Designing a minibinder against a bacterial STAS domain protein

This site poses a mixed chemical problem. A binder must cover hydrophobic patches on the target's helices, pair with the exposed backbone of a strand near its C terminus, and accommodate the charged side chains in between.

The target is a bacterial STAS domain-containing protein: MNYSYEAAGGSLLFRISGDLTMFNVSRLVEGITRAWGENSARQVVLYGDDVSLIDSAAFGMLIKAHAGLLEDGGRICFIGLRPHILSALQQLHLDETLRVYDSLAEASEDSLPLRPLNGGRGQRAIEL

The starting binder is: PSEEERLFKKLKKKVEEELGRTDSSFSSEEEELLREVVRIFLENKDLPFGVFFRMDGVIFEVRA

Computed backbone of the complex, before any changes:
């Protein structure tokens, strides 16, 4: 897995290639966190067109990173995902949390403040 | 019953409790979601991360 980023227009634009798995996703999240701390941005945008796989652990880590950014008034979103990856995200109903857009213009226009729920319904942990 | 079916029933009961549903009624779509979560959980039970899903505006993390 390889990535690079640039800051543009209030967004941090990450271009990712390869697989996102339990073995490498922490390196991406660390890069996102560092870039976020070093820049004045409103969102992190992940270009996923060249990502061939995202496993369950990688989704979980991205959800946690997204939740962390929400506390700072930011968010993580995608521009482009291959159909099988998008389908997996939708099957778990996580596409309303990690939103997927067709373009940067679309992502930038969807400027609703995304905040953790403060009505007591935010997140729940279940042990099986 | 299979381990998958046993865990599905366990998960369904726990989600029902967390959502405050008094007359437990999950749609076919909701049940299929919970079954998929159990399948992913079983495939990945040794991971340090849980399986995430969203239902009724709540994000759940399912872990061992």
């Amino acid at each position: 897995m390889n990535y690079s980023y640039e800051a543009a227009g209030g967004s941090l634009l990450f271009r990712i290639s390869g697989d996102l798995t339990m073995f490498n996703v922490s390196r991406l999240v660390e890069g996102i966190t560092r870039a976020w701390g070093e820049n004045s941005a409103r969102q992190v945008v992940l270009y996923g067109d060249d990502v061939s796989l995202i496993d369950s652990a990688a989704f979980g880590m991205l959800i946690k990173a997204h939740a962390g950014l929400l506390e700072d008034g930011g968010r993580i979103c995608f521009i482009g995902l291959r159909p099988h990856i998008l389908s997996a995200l939708q099957q778990l109903h996580l596409d309303e949390t990690l939103r997927v857009y067709d373009s940067l213009a679309e992502a930038s226009e969807d400027s609703l403040p995304l905040r953790p729920l403060n009505g007591g319904r935010g997140q729940r942990a279940i042990e099986l | 019953p299979s381990e998958e079916e046993r865990l599905f029933k366990k998960l369904k009961k726990k989600v029902e409790e967390e959502l405050g549903r008094t007359d437990s009624s999950f749609s076919s779509e909701e049940e299929e979601l919970l079954r998929e979560v159990v399948r992913i959980f079983l495939e990945n039970k040794d991971l340090p991360f849980g399986v995430f899903f969203r239902m009724d505006g709540v994000i759940f993390e399912v872990r061992a």

All structures and outcomes here are computed predictions, not measurements. Each round alters the baseline, the best design so far. The binder has 64 residues, so higher numbers belong to the target; lower-numbered residues are the binder's unless marked otherwise.

1. Are V37->F, F49->M and E61->S tolerated without loss of affinity? Result: No, predicted affinity falls sharply. In the baseline, V37 grazes L92, loop residue F49 rests on target A57, and the backbone of E61 pairs with R124 and I126. The variant cannot be placed reliably, so the cause is unclear.

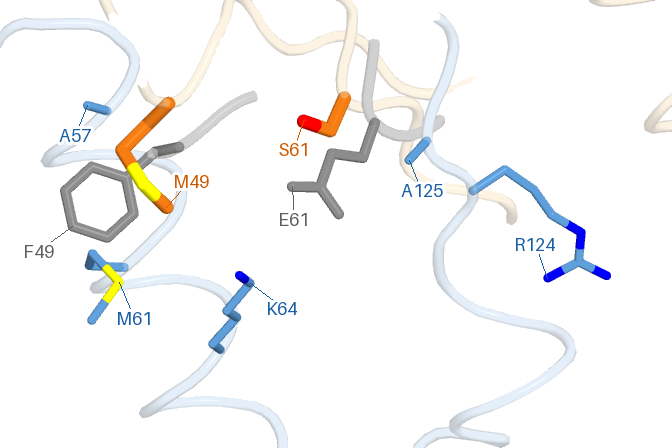
E61->S and F49->M near target A57, M61, K64 and R124, with old side chains gray, new ones orange and target residues blue. In every panel, a dashed line is a polar contact in that particular model; some don't hold up in repeat predictions, and the text doesn't count them.

2. Are E29->K, E36->I, D56->P and R63->E a help, a hindrance or neither? Result: A major hindrance to predicted binding. Of the original residues, only R63 is well engaged, through backbone bonds to I126 and L128. Again no dependable complex emerges to explain the loss.

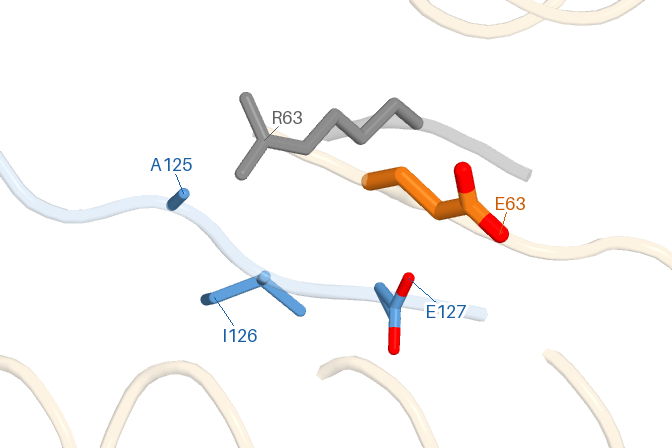
R63->E near target A125, I126 and E127, with the variant laid onto the earlier pose.

3. Does F60->L compromise binding? Result: No, it is a predicted improvement and becomes the baseline. The smaller side chain on the second strand keeps R124 but leaves I126. K14 reaches E127, R63 meets A125, and I59 trades a backbone bond with G122 for one with N118. The gain may come from this resettling.

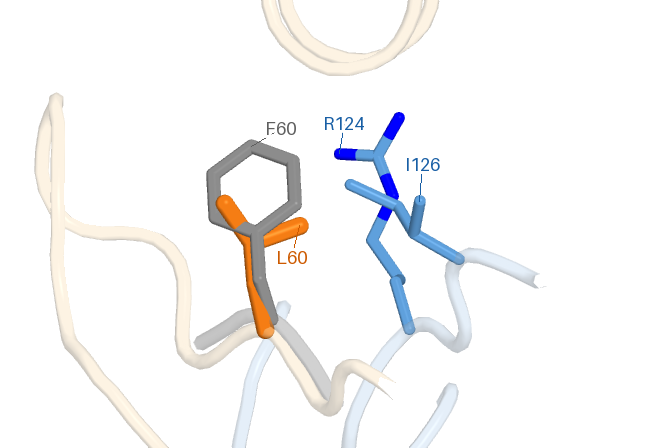
F60->L beside target R124 and I126.

4. How does the variant with E36->L, I40->L, I59->L and L60->F stack up? Result: Ahead in predicted binding, so all are carried forward. On the second helix, L36 joins L40 against L92, where E36 only brushed Q91. L59 restores the G122 backbone bond, F60 regains I126, and N44 hydrogen-bonds to target S56. Better hydrophobic cover may help, though no change is isolated.

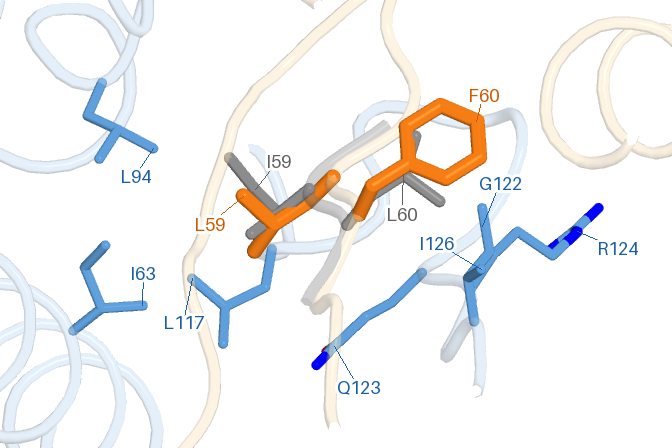
I59->L and L60->F near target L117, G122, Q123, R124 and I126.

5. Would E18->W, L19->Q and R63->Y tighten or loosen the grip? Result: Loosen it, by prediction. On the first helix, W18 touches R124 but cannot keep the salt bridge, and Q19 drops a backbone bond to R121. These losses may outweigh the new contacts of Y63 along A125 to E127.

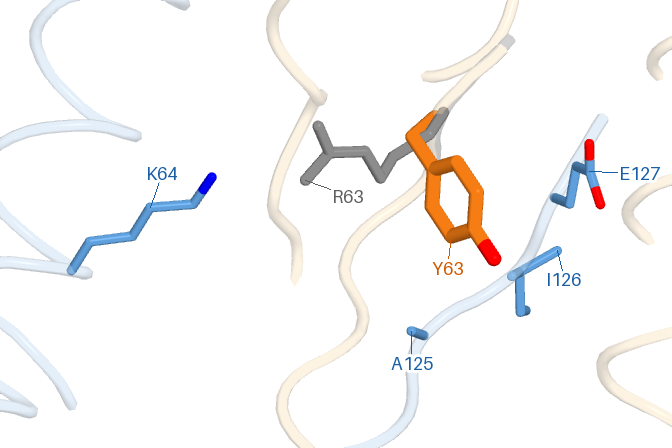
R63->Y near target K64, A125, I126 and E127.

6. Do V37->I, L40->Q and E61->D raise, lower or preserve binding? Result: They lower predicted binding greatly. I37 remains marginal, while polar Q40 leaves L92 for target S56, and F53 also loses L92. D61 keeps its backbone pairing but seems too short for the salt bridge E61 makes with target K64.

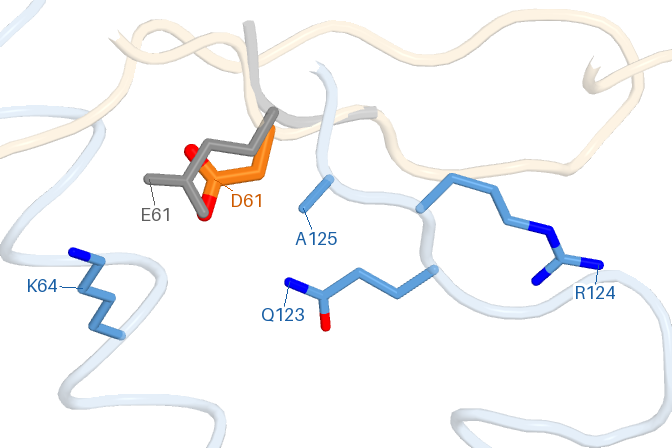
E61->D near target K64, Q123, R124 and A125.

7. Are V15->L, E18->Q, D56->Y and R63->F tolerated? Result: No, much predicted affinity is lost. V15 and D56 are peripheral in the baseline, whereas E18 pairs with the charge of R124 and R63 bonds to the target strand. Neutral Q18 cannot form a salt bridge, but without a trustworthy pose, blame is uncertain.

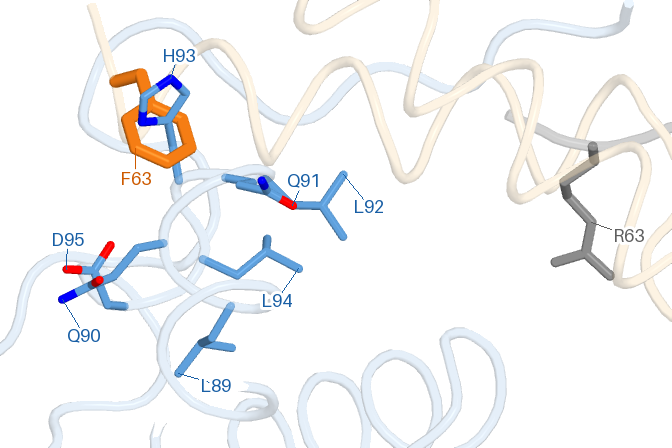
R63->F with the variant laid onto the earlier pose, showing target L89 through D95.

8. What is the verdict on K14->R, L36->I, L47->F and L59->Y? Result: A large predicted hindrance. R14 keeps I126, F47 adds target F23, and I36 shifts from L92 to Q91. Y59 reaches L94 and T97, while F52 loses L94 and target I63, suggesting that the new ring crowds its neighbor.

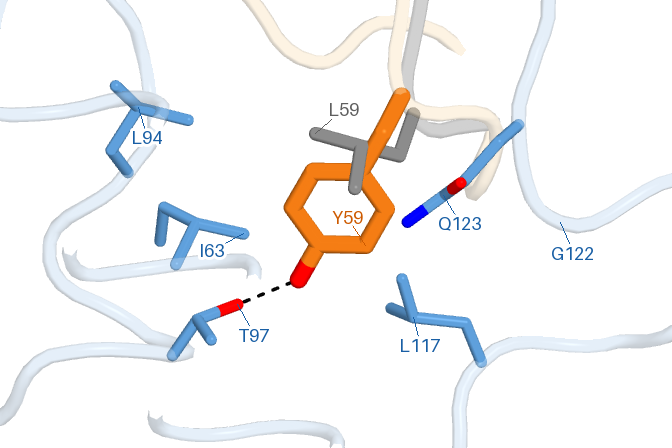
L59->Y near target I63, L94, T97, L117 and Q123.

9. Do P1->M, K10->E and L47->Q compromise binding? Result: No, predicted binding improves, and this becomes the baseline. M1 stays clear of the target, while E10 and Q47 retain the contacts with L128 and target M22, respectively. K14 gains a hydrogen bond to the E127 backbone. Perhaps E10 helps orient K14, but the contacts explain little.

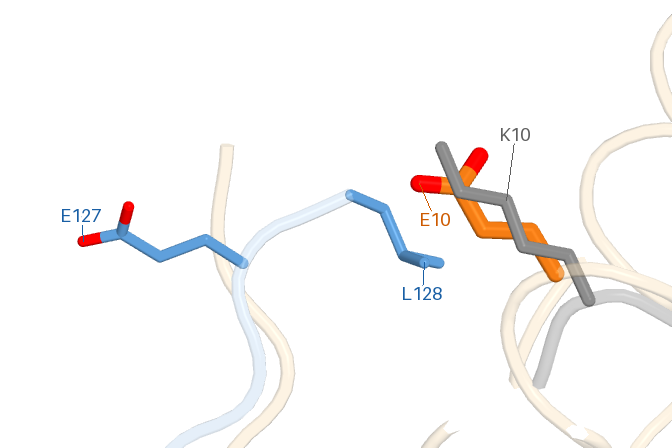
K10->E beside target E127 and L128.

10. How does the variant with F60->H, E61->D and R63->K compare? Result: Far behind in predicted binding. H60 loses R124, D61 exchanges the bridge to target K64 for a hydrogen bond to Q123, and L59 loses its G122 bond. K63 preserves backbone pairing, which appears insufficient alone.

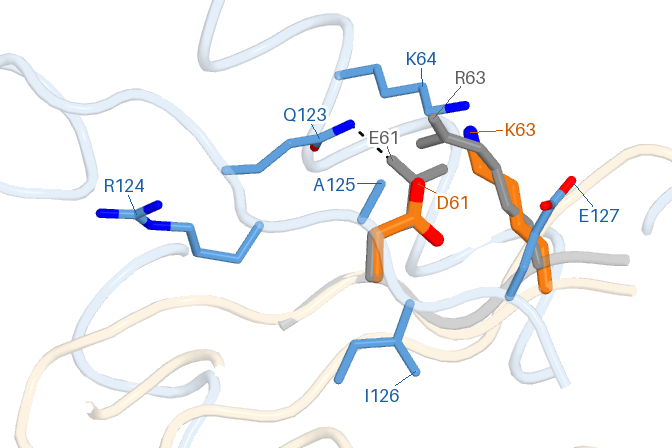
E61->D and R63->K near target K64 and Q123 through E127.

11. Would L11->M, E18->N and F41->W tighten or loosen the grip? Result: The modelled grip loosens. M11 and W41 still touch L128, but position 11 loses I126 and N18 forfeits the R124 salt bridge. R63 gains a bridge to E127 while losing its L128 backbone bond, apparently too little compensation.

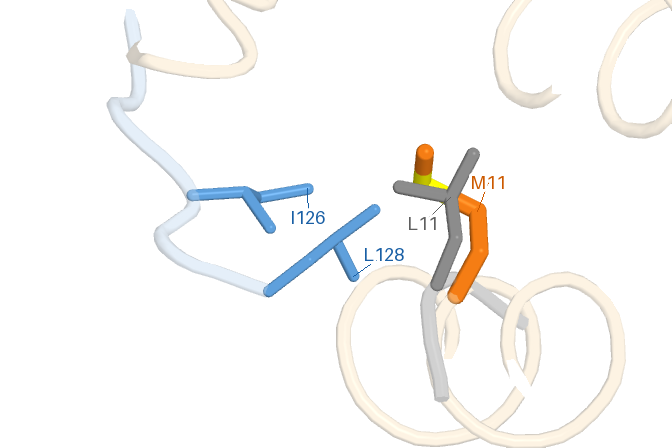
L11->M beside target I126 and L128.

12. Do L36->K, F41->L and R63->A raise, lower or preserve binding? Result: They lower it steeply in the prediction. K36 keeps Q91 but loses L92, and the smaller L41 hardly reaches L128. A63 retains the backbone bonds. Thinner cover around the target's terminal leucine is one possible cause.

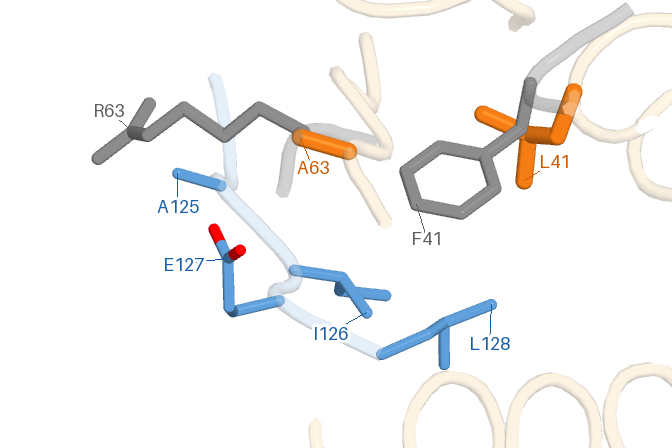
R63->A and F41->L near target A125 through L128.

13. Are K9->L, E10->K, L36->K and F49->Y tolerated? Result: Yes, predicted affinity is about unchanged, and the baseline stays. L9 makes no lasting contact, K10 keeps L128, and K14 loses its E127 bond. K36 leaves L92 but hydrogen-bonds to Q91, while Y49 holds target A57 and M61 without M22. Lysine at 36 therefore seems unlikely to explain round 12 alone.

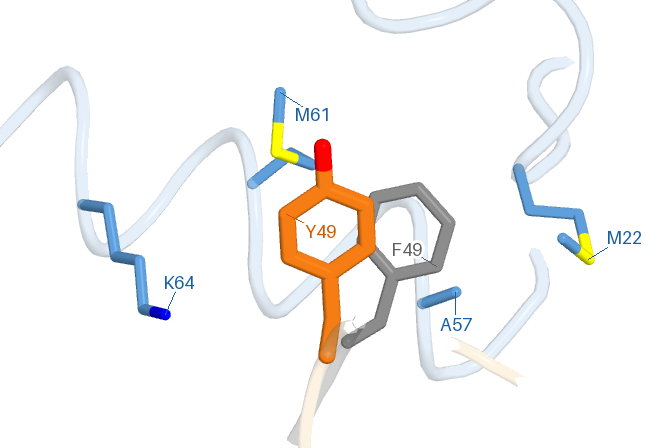
F49->Y near target M22, A57, M61 and K64.

14. Do L7->F, E10->D, K14->V and V37->F help or hinder? Result: They hinder predicted binding severely. F7 keeps L128, but D10 scarcely reaches it and V14 cannot bond to E127. F37 gains L92 as L33 loses it, and L11 and F41 lose I126 and L128, respectively. The added bulk may disturb how the helices sit.

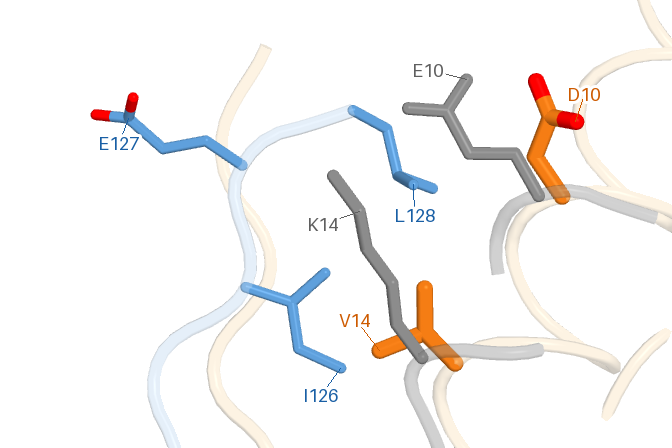
K14->V and E10->D near target I126, E127 and L128.

15. Do E10->H, V51->Y and E61->S compromise binding? Result: Yes, heavily, as modelled. H10 takes over the E127 backbone bond from K14. Y51 presses against target S56, which loses its bond to N44. S61 gives up the bridge to target K64, a loss shared with the aspartate variants and a plausible contributor.

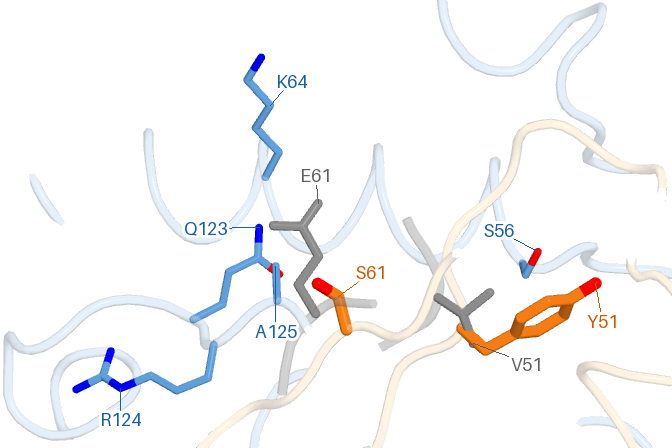
E61->S and V51->Y near target S56, K64, Q123 and R124.

16. Where does the variant with E16->A, E43->A, R54->G and L59->F stand? Result: Far behind on predicted binding. Positions 16 and 43 have little or no target contact. On the first strand, G54 keeps the backbone bond to L92 but loses H93 and T97, and its flexibility may weaken the strand. F59 adds contacts, including target I63, without rescuing the design.

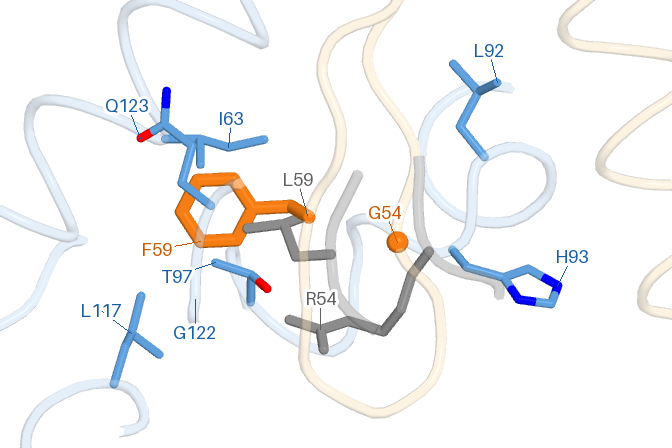
L59->F and R54->G near target I63, L92, H93, T97 and Q123.

17. Would F49->M, G50->P and L59->F tighten or loosen the grip? Result: They are expected to loosen it. M49 trades target M61 for target D55, and P50 gains contacts with target S56 and A57. F59 reaches target I63 as F52 loses it, echoing the possible crowding in round 8.

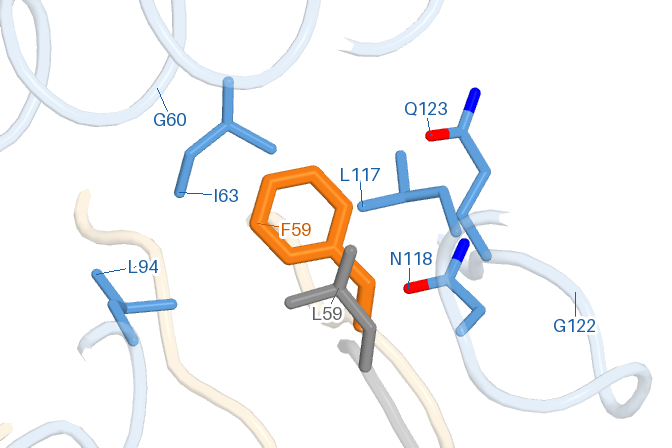
L59->F near target G60, I63, L94 and Q123.

18. Do L7->I, E18->D, E43->Q and G50->V raise, lower or preserve binding? Result: They lower predicted binding. I7 retreats from L128, and D18 loses the R124 bridge despite keeping its charge, suggesting that reach matters. Q43 and V50 offer little contact, while N44 and F49 lose target S56 and M61, respectively.

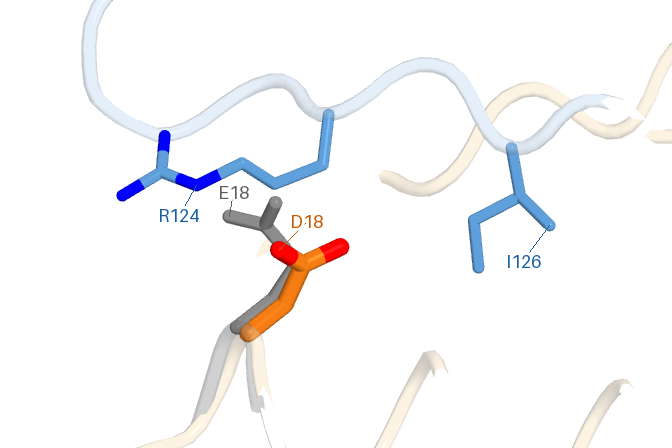
E18->D near target R124 and I126.

19. Are L33->V, N44->G, P48->D and F60->Y tolerated? Result: No, predicted affinity drops. The shorter V33 loses L92, G44 cannot keep the bond to target S56, and D48 sits clear of the target. Y60 preserves both R124 and I126, so the loss may stem from the second helix.

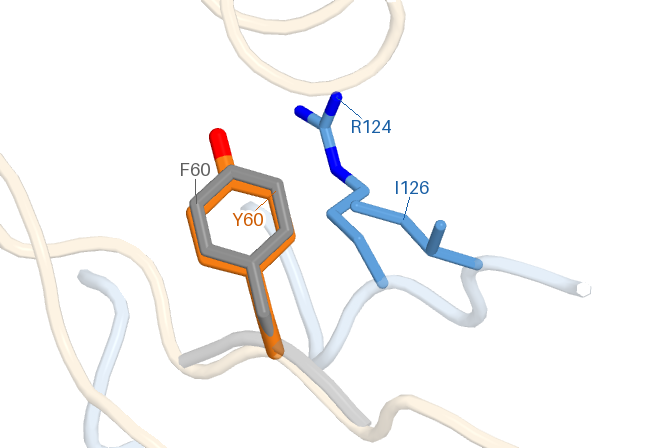
F60->Y beside target R124 and I126.

The best design overall comes from round 9 and is predicted to bind far better than the start: MSEEERLFKELKKKVEEELGRTDSSFSSEEEELLRLVVRLFLENKDQPFGVFFRMDGVLFEVRA

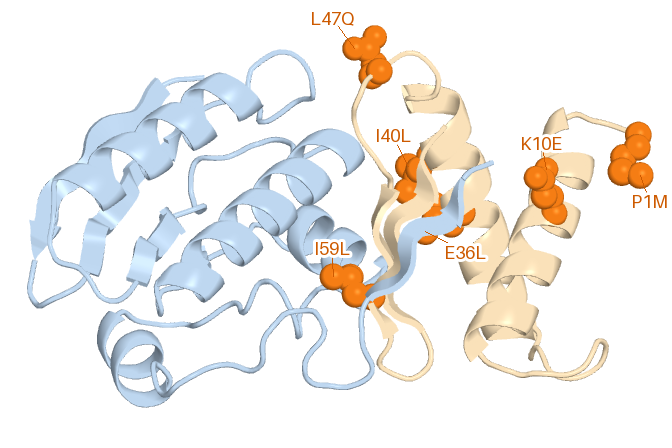
The final complex, target pale blue and binder pale orange, with side chains that differ from the start as orange spheres.

What does this target want? The predictions favor backbone pairing from binder positions 59, 61 and 63 to the stretch from G122 to L128, with hydrophobic support on either side. L33, L36, L40 and F53 cover L92, while L7, L11, F41 and V62 surround L128. Aromatic F49 and F52 lie against the target surface around A57 to K64, and F60 spans R124 and I126.

They also favor long charged side chains: E18 for R124, E61 for target K64, K14 for the E127 backbone and R54 for H93 and T97. Arginine at 63 is worth keeping, although its contacts do not show why. Avoid shortening or neutralizing E18 and E61, placing rings at 37 or 59, and shrinking 33 or 41. Most changes come in groups, so these preferences are inferences rather than isolated effects.